Side-chain changes in a minibinder against a bacterial DUF4143 domain-containing protein

The site on this bacterial DUF4143 domain-containing protein posed a problem of covering nonpolar surface. Tryptophans and aliphatic side chains lay across its strands and helices, bordered by charged groups and backbone atoms that need polar partners. A 64-residue, three-helix minibinder had to fit the oily parts while satisfying their polar edges. All structures and binding effects described here were computed, and none was measured.

Target sequence: MVYLHLRALCDGMTPKAGLHYWRTVAGREVDFVIEHGRRLLAFEVKHAANPTAFDIRNLLEFLDAYPETVRGVVVHGGNQIKWLHSKVVAVPWWWLDAS

Starting binder sequence: MSKSDPPFTEEDNKRAAELAKKFREKYEKMSPEERRKAARRMLIILFSPNFKEAFFRFLAEIVQ

Predicted complex (target, then binder):
Amino acid sequence: MVYLHLRALCDGMTPKAGLHYWRTVAGREVDFVIEHGRRLLAFEVKHAANPTAFDIRNLLEFLDAYPETVRGVVVHGGNQIKWLHSKVVAVPWWWLDAS
Amino acid sequence: MSKSDPPFTEEDNKRAAELAKKFREKYEKMSPEERRKAARRMLIILFSPNFKEAFFRFLAEIVQ
Repeated sequence: MVYLHLRALCDGMTPKAGLHYWRTVAGREVDFVIEHGRRLLAFEVKHAANPTAFDIRNLLEFLDAYPETVRGVVVHGGNQIKWLHSKVVAVPWWWLDAS
Repeated sequence: MSKSDPPFTEEDNKRAAELAKKFREKYEKMSPEERRKAARRMLIILFSPNFKEAFFRFLAEIVQ
């Protein structure tokens, strides 16, 4: 579900943004990486409605490993918008609904 | 371009939550095209070097 929305948004950018799957050096994974220009956004999708600072370890590791990453994004099933870290924001999935 | 935004405070998180509730109400009344335009803008804002300023300006614009 979220992948198809992100794909549509990336295809609509000028120039098109890249959409990738990415595994960290430590073997952890982030669900999606968007590349636009020389900058990255890293995304984790959570089913829970209330993500916490315990949910962002993979994003923090990605941010540390790839300095071109501007921000980590937790996409969740709730309605909250909040910052879990200075570079990690939690947003509802419907913010990125391209349907 | 700066790689760090100003820190988000607890007050900033409260403000964001309040605006998000109002934004959800507007979102539910938007056409599919309006929703897609808003989503595209949000993705651009997520890339913004001045995220905090761009984010709150965008939400305030949407909720009026």

Each variant was made from, and compared with, the best design up to that point, called the incumbent. All changes were in the binder.

1. With valine in place of Ala20, predicted binding to the target stayed put. Ala20, in the first helix, had rested against target Ile81, whereas the larger valine met target Trp94. Binder Asn13 also lost its hydrogen bond to the backbone of target Trp83. Contacts appeared to have been traded without net benefit, and the starting design remained the incumbent.

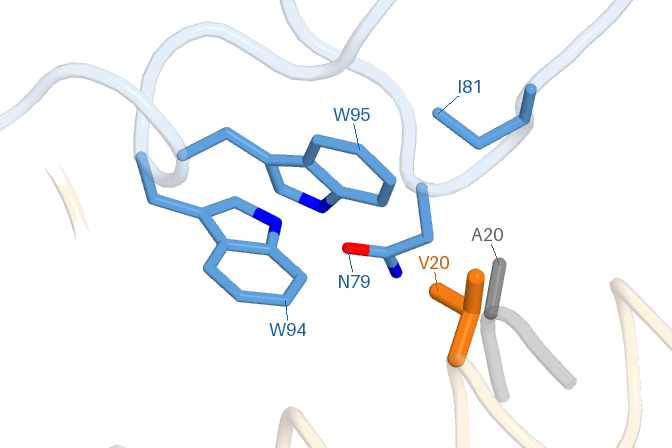
Valine in place of Ala20 near target Ile81, Trp94 and Trp95, with the old side chain in gray, the new one in orange and target residues in blue. In every panel, a dashed line is a polar contact in that particular model; the description keeps to bonds found in a majority of the models.

2. The variant with isoleucine in place of Arg36, modelled in complex with the target, seemed no different as a binder. From the second helix, the arginine had touched target Ala98 and Ser99 and hydrogen-bonded to the Ser99 backbone. Isoleucine kept only Ala98, but binder Arg35 took up a bond to the same backbone, which may have compensated. The change was not kept.

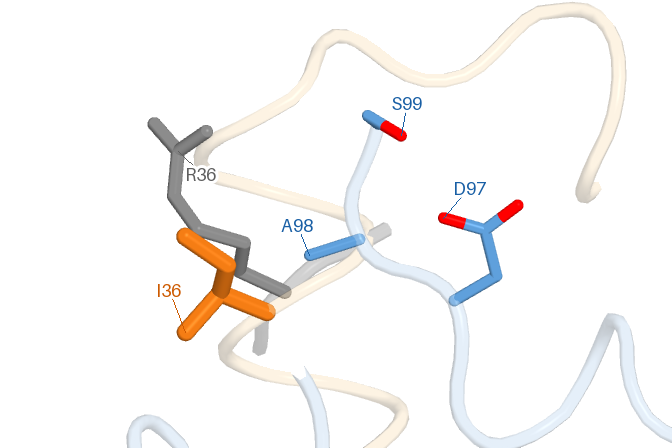
Isoleucine in place of Arg36, beside target Asp97, Ala98 and Ser99.

3. With methionine in place of Leu43 and leucine in place of Ile45, predicted affinity held. In the second helix, Met43 retained target Leu9 and Ile34 but lost Met13. Ile45 had only grazed target Arg71, and its replacement found no lasting partner. Both changes preserved nonpolar character, a likely reason they were tolerated, and neither was adopted.

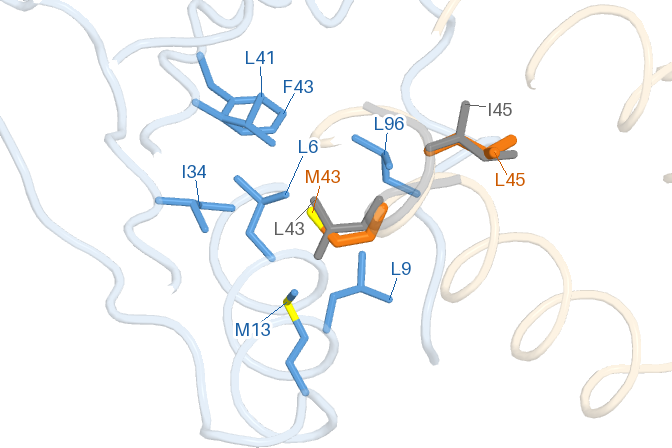
Methionine in place of Leu43 and leucine in place of Ile45, with target Leu9, Met13, Ile34 and Leu41.

4. When leucine was put in place of Phe55, predicted binding went up. This third-helix position lay against target Ile81, Trp83 and Trp95 both before and after, so the identity of its partners did not explain the gain. The smaller side chain may have settled more easily between the two tryptophans, and binder Met42 now also reached target Leu96. This variant became the incumbent.

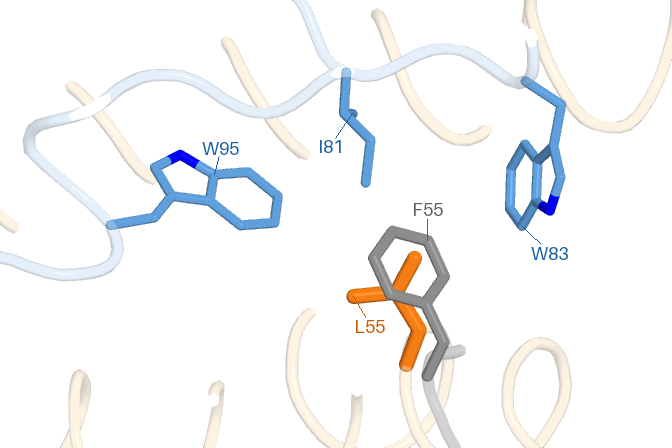
Leucine in place of Phe55, among target Ile81, Trp83 and Trp95.

5. Modelled with the target, the variant carrying leucine in place of Met42 appeared to bind about as well as the incumbent. The shorter side chain, in the second helix, stayed on target Trp95 but no longer reached Leu96. That extra reach seemed to matter little. Methionine was retained.

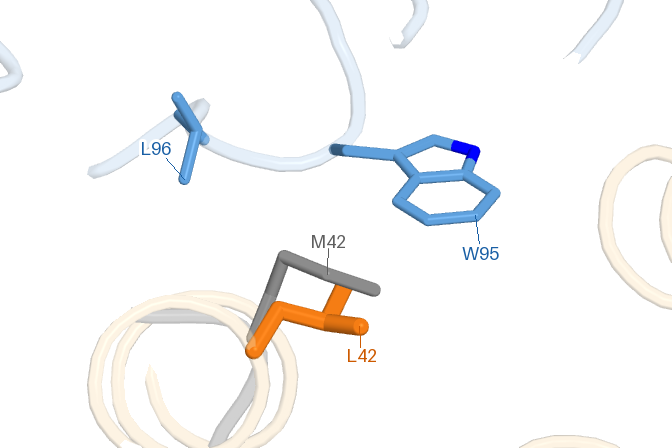
Leucine in place of Met42, next to target Trp95 and Leu96.

6. Predicted affinity was essentially unchanged by leucine in place of Phe47. At the end of the second helix, the ring had spanned target Met13, Ile34, His36, Arg39, Leu40 and Leu41. Leucine kept Met13, His36, Leu41 and the backbone hydrogen bond to Arg39, while binder Leu43 picked up target Ile34. The neighbor may thus have covered for the missing ring. Phenylalanine stayed.

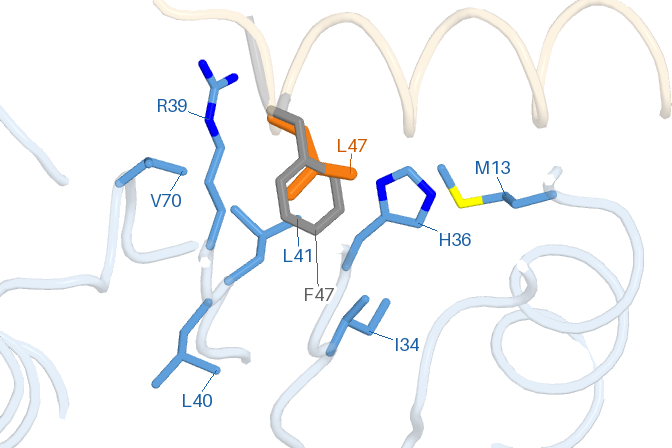
Leucine in place of Phe47, with target Met13, Ile34, His36, Arg39 and Leu41.

7. With glutamate in place of Arg40 and phenylalanine in place of Leu55, predicted binding went down. Glu40, in the second helix, leaned on target Leu9, which arginine had only brushed. Phe55 kept target Ile81 and Trp95 but lost Trp83, and the salt bridge from binder Asp5 to target Arg71 disappeared. Undoing the gain of variant 4 plausibly contributed, although the charge reversal was not tested separately. Both changes were dropped.

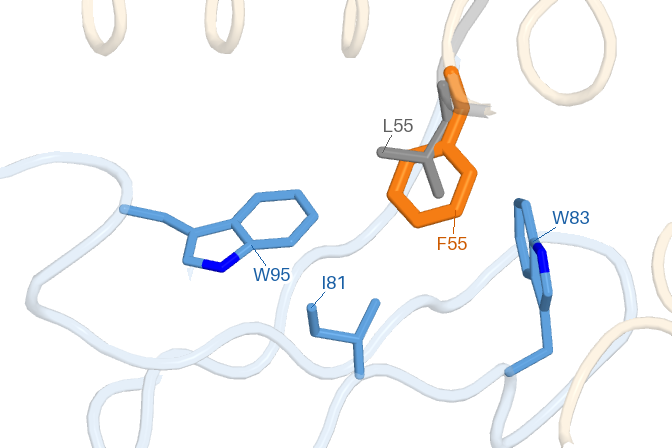
Phenylalanine in place of Leu55, with target Ile81, Trp83 and Trp95.

8. The variant with tyrosine in place of Phe8 and arginine in place of Lys52 was, in the modelled complex, seemingly a stronger binder. In the opening loop, Tyr8 added target Leu84 to the existing contacts with Trp83, His85 and Ser86. Arg52, in the third helix, lay against target Trp83 as lysine had, and binder Asp12 joined it there. Tyrosine's hydroxyl suits a partly exposed edge, and arginine's flat, charged end can stack on a tryptophan, so either could have helped. Both passed into the new incumbent.

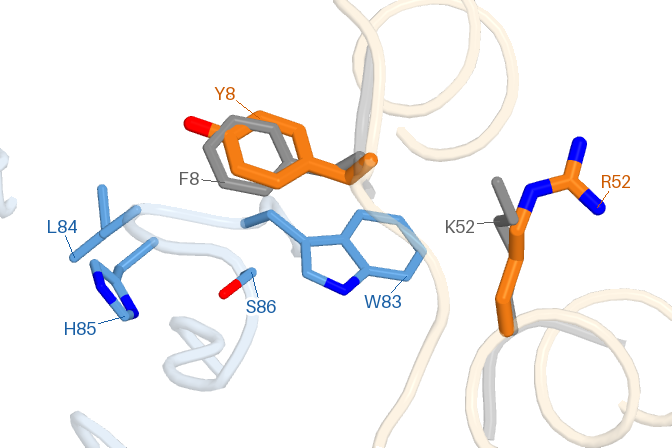
Tyrosine in place of Phe8 and arginine in place of Lys52, around target Trp83, Leu84, His85 and Ser86.

9. Isoleucine in place of Pro6 left predicted affinity where it was. Neither residue made lasting contact with the target from this part of the opening loop, so the new nonpolar side chain presumably had nothing to cover. The incumbent stood.

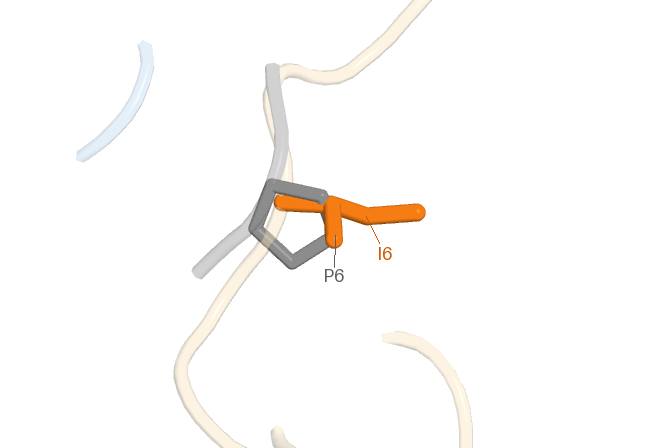
Isoleucine in place of Pro6, with no target residue near enough to be drawn.

10. When tyrosine was put in place of Phe23 and leucine in place of Met42, predicted binding stayed level. Tyr23, in the first helix, met target Trp94 and Trp95 just as phenylalanine had. Leu42 again gave up target Leu96. Since the leucine had been neutral in variant 5, the added hydroxyl probably had little effect here either. Neither change was kept.

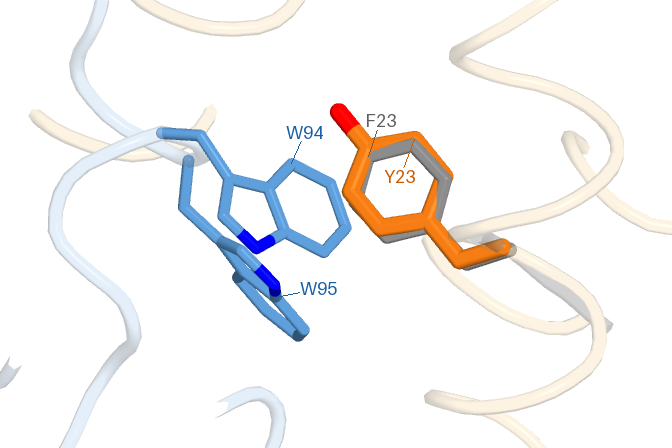
Tyrosine in place of Phe23, beside target Trp94 and Trp95.

11. In the modelled complex, the variant with methionine in place of Leu46 and tryptophan in place of Phe58 appeared to be a weaker binder. Leu46, in the second helix, had sat against target Leu41 and Val73, with its backbone hydrogen-bonded to Arg71. Methionine preserved all this and extended to target Phe43, Val91 and Leu96, while binder Met42 lost Leu96. Position 58, in the third helix, stayed off the target with either ring. The wider contacts did not explain the decline, and the pair was discarded.

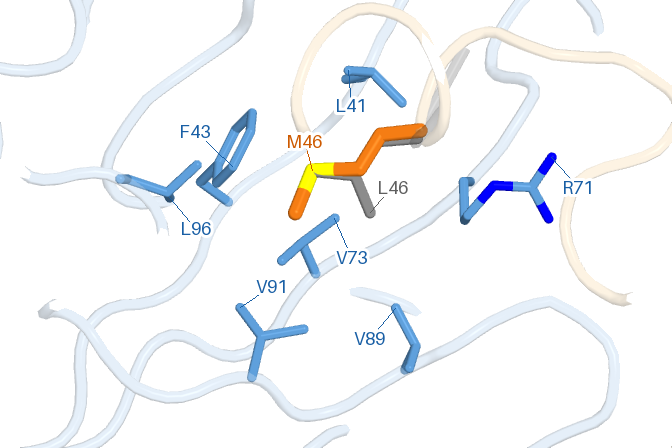
Methionine in place of Leu46, among target Leu41, Phe43, Val73, Val91 and Leu96.

12. As a result of proline in place of Tyr8 and valine in place of Leu59, predicted affinity decreased sharply. Pro8 remained by target Trp83, His85 and Ser86 but lost Leu84. In the third helix, the shorter Val59 no longer reached target Trp95. Each change removed nonpolar bulk from beside a target tryptophan, a plausible cost, but their shares could not be separated. Neither was carried forward.

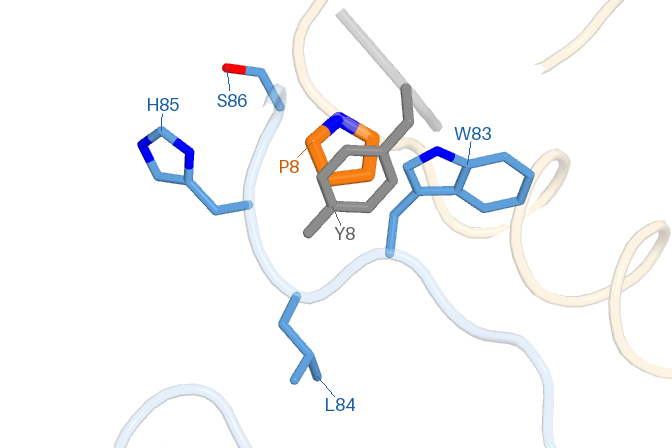
Proline in place of Tyr8, with target Trp83, Leu84, His85 and Ser86.

13. With proline in place of Ala16 and leucine in place of Ala39, predicted binding fell steeply. Pro16 pressed on target Trp83, which alanine had only skimmed, and Leu39 added target Ala98 to Leu9 and Leu96. Binder Arg36 lost its hydrogen bond to the target Ser99 backbone. Proline lacks the amide hydrogen needed within a helix and may have distorted the first one, while leucine may have crowded the second against the target. The incumbent kept both alanines.

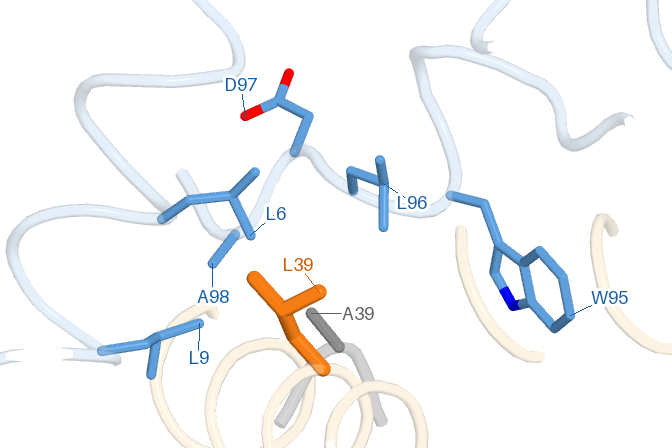
Leucine in place of Ala39, near target Leu9, Leu96 and Ala98.

14. The variant with glycine in place of Ala16 and histidine in place of Leu46 seemed, when modelled with the target, to bind more weakly. Gly16 kept only a faint contact with target Ile81. His46 preserved leucine's contacts with target Leu41 and Val73 and its backbone bond to Arg71, but placed a polar ring among nonpolar side chains. That mismatch, or glycine's tendency to loosen helices, could account for the loss. Both changes were set aside.

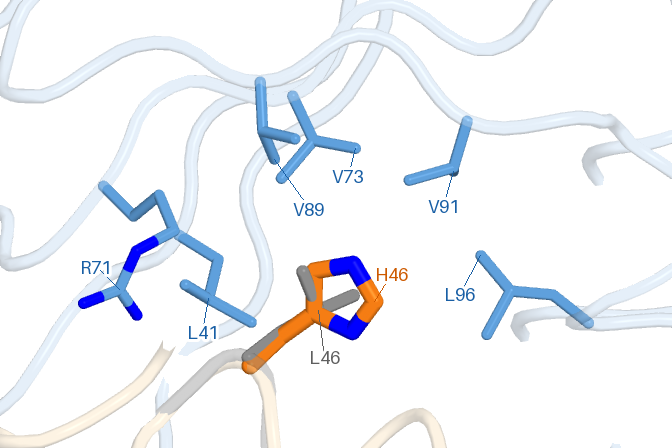
Histidine in place of Leu46, with target Leu41, Arg71 and Val73.

15. With tyrosine in place of Phe23 and leucine in place of Arg24, predicted affinity increased. Tyr23 stayed on target Trp94 and Trp95, and the adjacent Leu24 took over arginine's contact with Trp94. Binder Ala20 gained target Trp95, and binder Ala39 gained target Ala98. Leucine may have offered Trp94 a better nonpolar face, a reading consistent with the neutral result for Tyr23 in variant 10, but it was never tested alone. The pair defined the new incumbent.

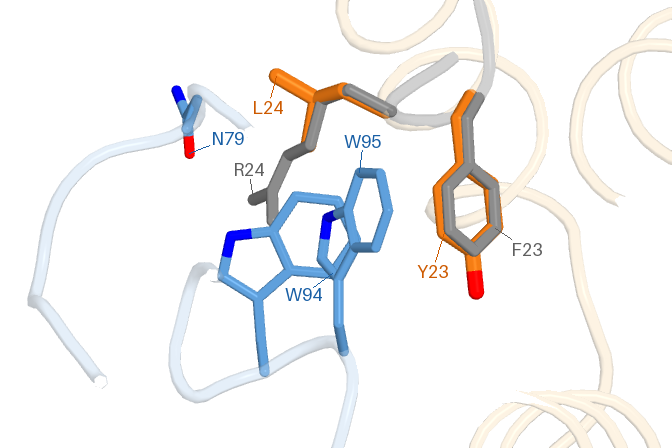
Tyrosine in place of Phe23 and leucine in place of Arg24, with target Asn79, Trp94 and Trp95.

16. When aspartate was put in place of Ser4 and valine in place of Ala20, predicted binding dropped markedly. Position 4, in the opening loop, stayed clear of the target. Val20 met target Ile81 instead of Trp95, and binder Ala39 shifted from target Ala98 to Leu9. Valine had been tolerated in variant 1, so if it was responsible, the intervening changes had perhaps left less room for its branched side chain. The variant was not adopted.

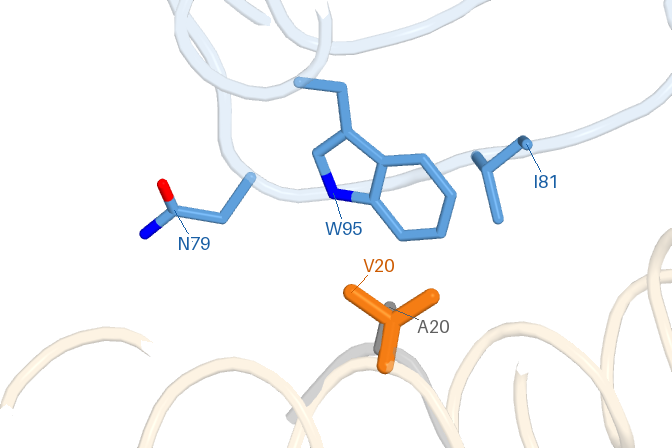
Valine in place of Ala20, with target Asn79, Ile81 and Trp95.

17. Modelled in complex, the variant with aspartate in place of Ser4 and methionine in place of Leu46 looked to be a weaker binder. Asp4 again had no partner, and Met46 again extended to target Phe43, Val91 and Leu96. Meanwhile binder Ala20, Ala39 and Met42 lost target Trp95, Ala98 and Leu96, respectively, suggesting that the binder sat slightly differently. The incumbent was retained.

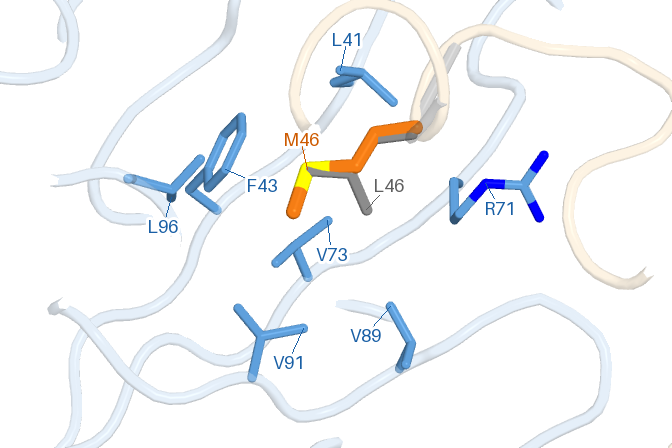
Methionine in place of Leu46, with target Leu41, Phe43, Arg71, Val73 and Val91.

18. With aspartate alone in place of Ser4, predicted affinity held. Like serine, it formed no persistent contact with the target. This pointed to Val20 and Met46 as the likelier causes of the losses in variants 16 and 17. Serine was kept.

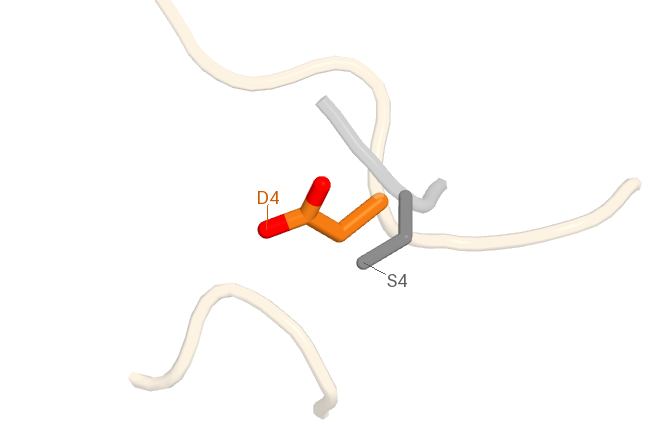
Aspartate in place of Ser4, with no target residue within drawing range.

19. With methionine alone in place of Leu46, predicted binding went down. It once more added target Phe43, Val91 and Leu96 to leucine's contacts, while binder Ala20 and Ala39 lost target Trp95 and Ala98. Methionine was therefore sufficient for the decline. Given the result with histidine as well, this pocket seemed to prefer leucine's compact, nonpolar shape to greater length or polarity. The change was not kept.

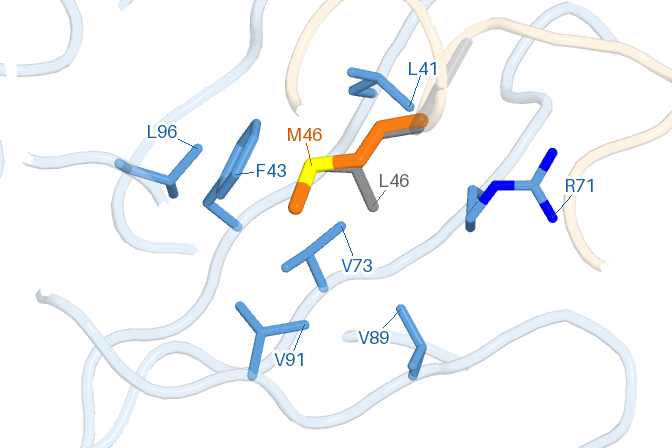
Methionine in place of Leu46, surrounded by target Leu41, Phe43, Val73, Val89, Val91 and Leu96.

The best design overall was variant 15, which carried Tyr8, Tyr23, Leu24, Arg52 and Leu55. It was predicted to bind far better than the starting design, and its interface was modelled with confidence.

Final binder sequence: MSKSDPPYTEEDNKRAAELAKKYLEKYEKMSPEERRKAARRMLIILFSPNFREALFRFLAEIVQ

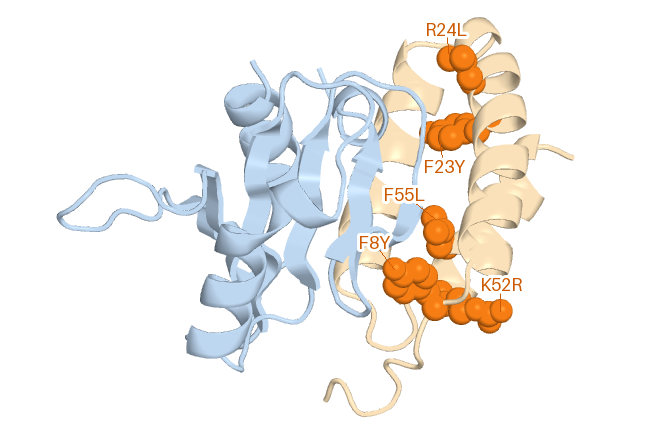
The final complex, with the target in pale blue, the binder in pale orange and side chains that differ from the start as orange spheres.

Taken together, the predictions favored close-fitting cover for the target's tryptophans. Target Trp83 was surrounded by binder Tyr8, Phe51, Arg52, Leu55 and Phe56, with leucine preferred to phenylalanine at 55. Target Trp94 and Trp95 were covered by aromatic residues at binder positions 23 and 27 and nonpolar ones at 24, 42 and 59, with a small alanine at 20. In the second helix, leucine suited position 46, facing target Leu41 and Val73, while 43 accepted leucine or methionine and 47 phenylalanine or leucine. Polar anchoring came from binder Asp5 to target Arg71, binder Asn13 to the target Trp83 backbone, and the backbone of binder residues 46 to 48 to target Arg39 and Arg71.

The predictions disfavored methionine at 46 and, in the final setting, probably valine at 20. On the weaker evidence of paired changes, they also argued against proline at 8, proline or glycine at 16, bulk at 39, glutamate at 40, histidine at 46 and a shorter side chain at 59. Changes at the non-contacting positions 4 and 6 offered no predicted gain, and a side chain that touched more of the target was not reliably a better one.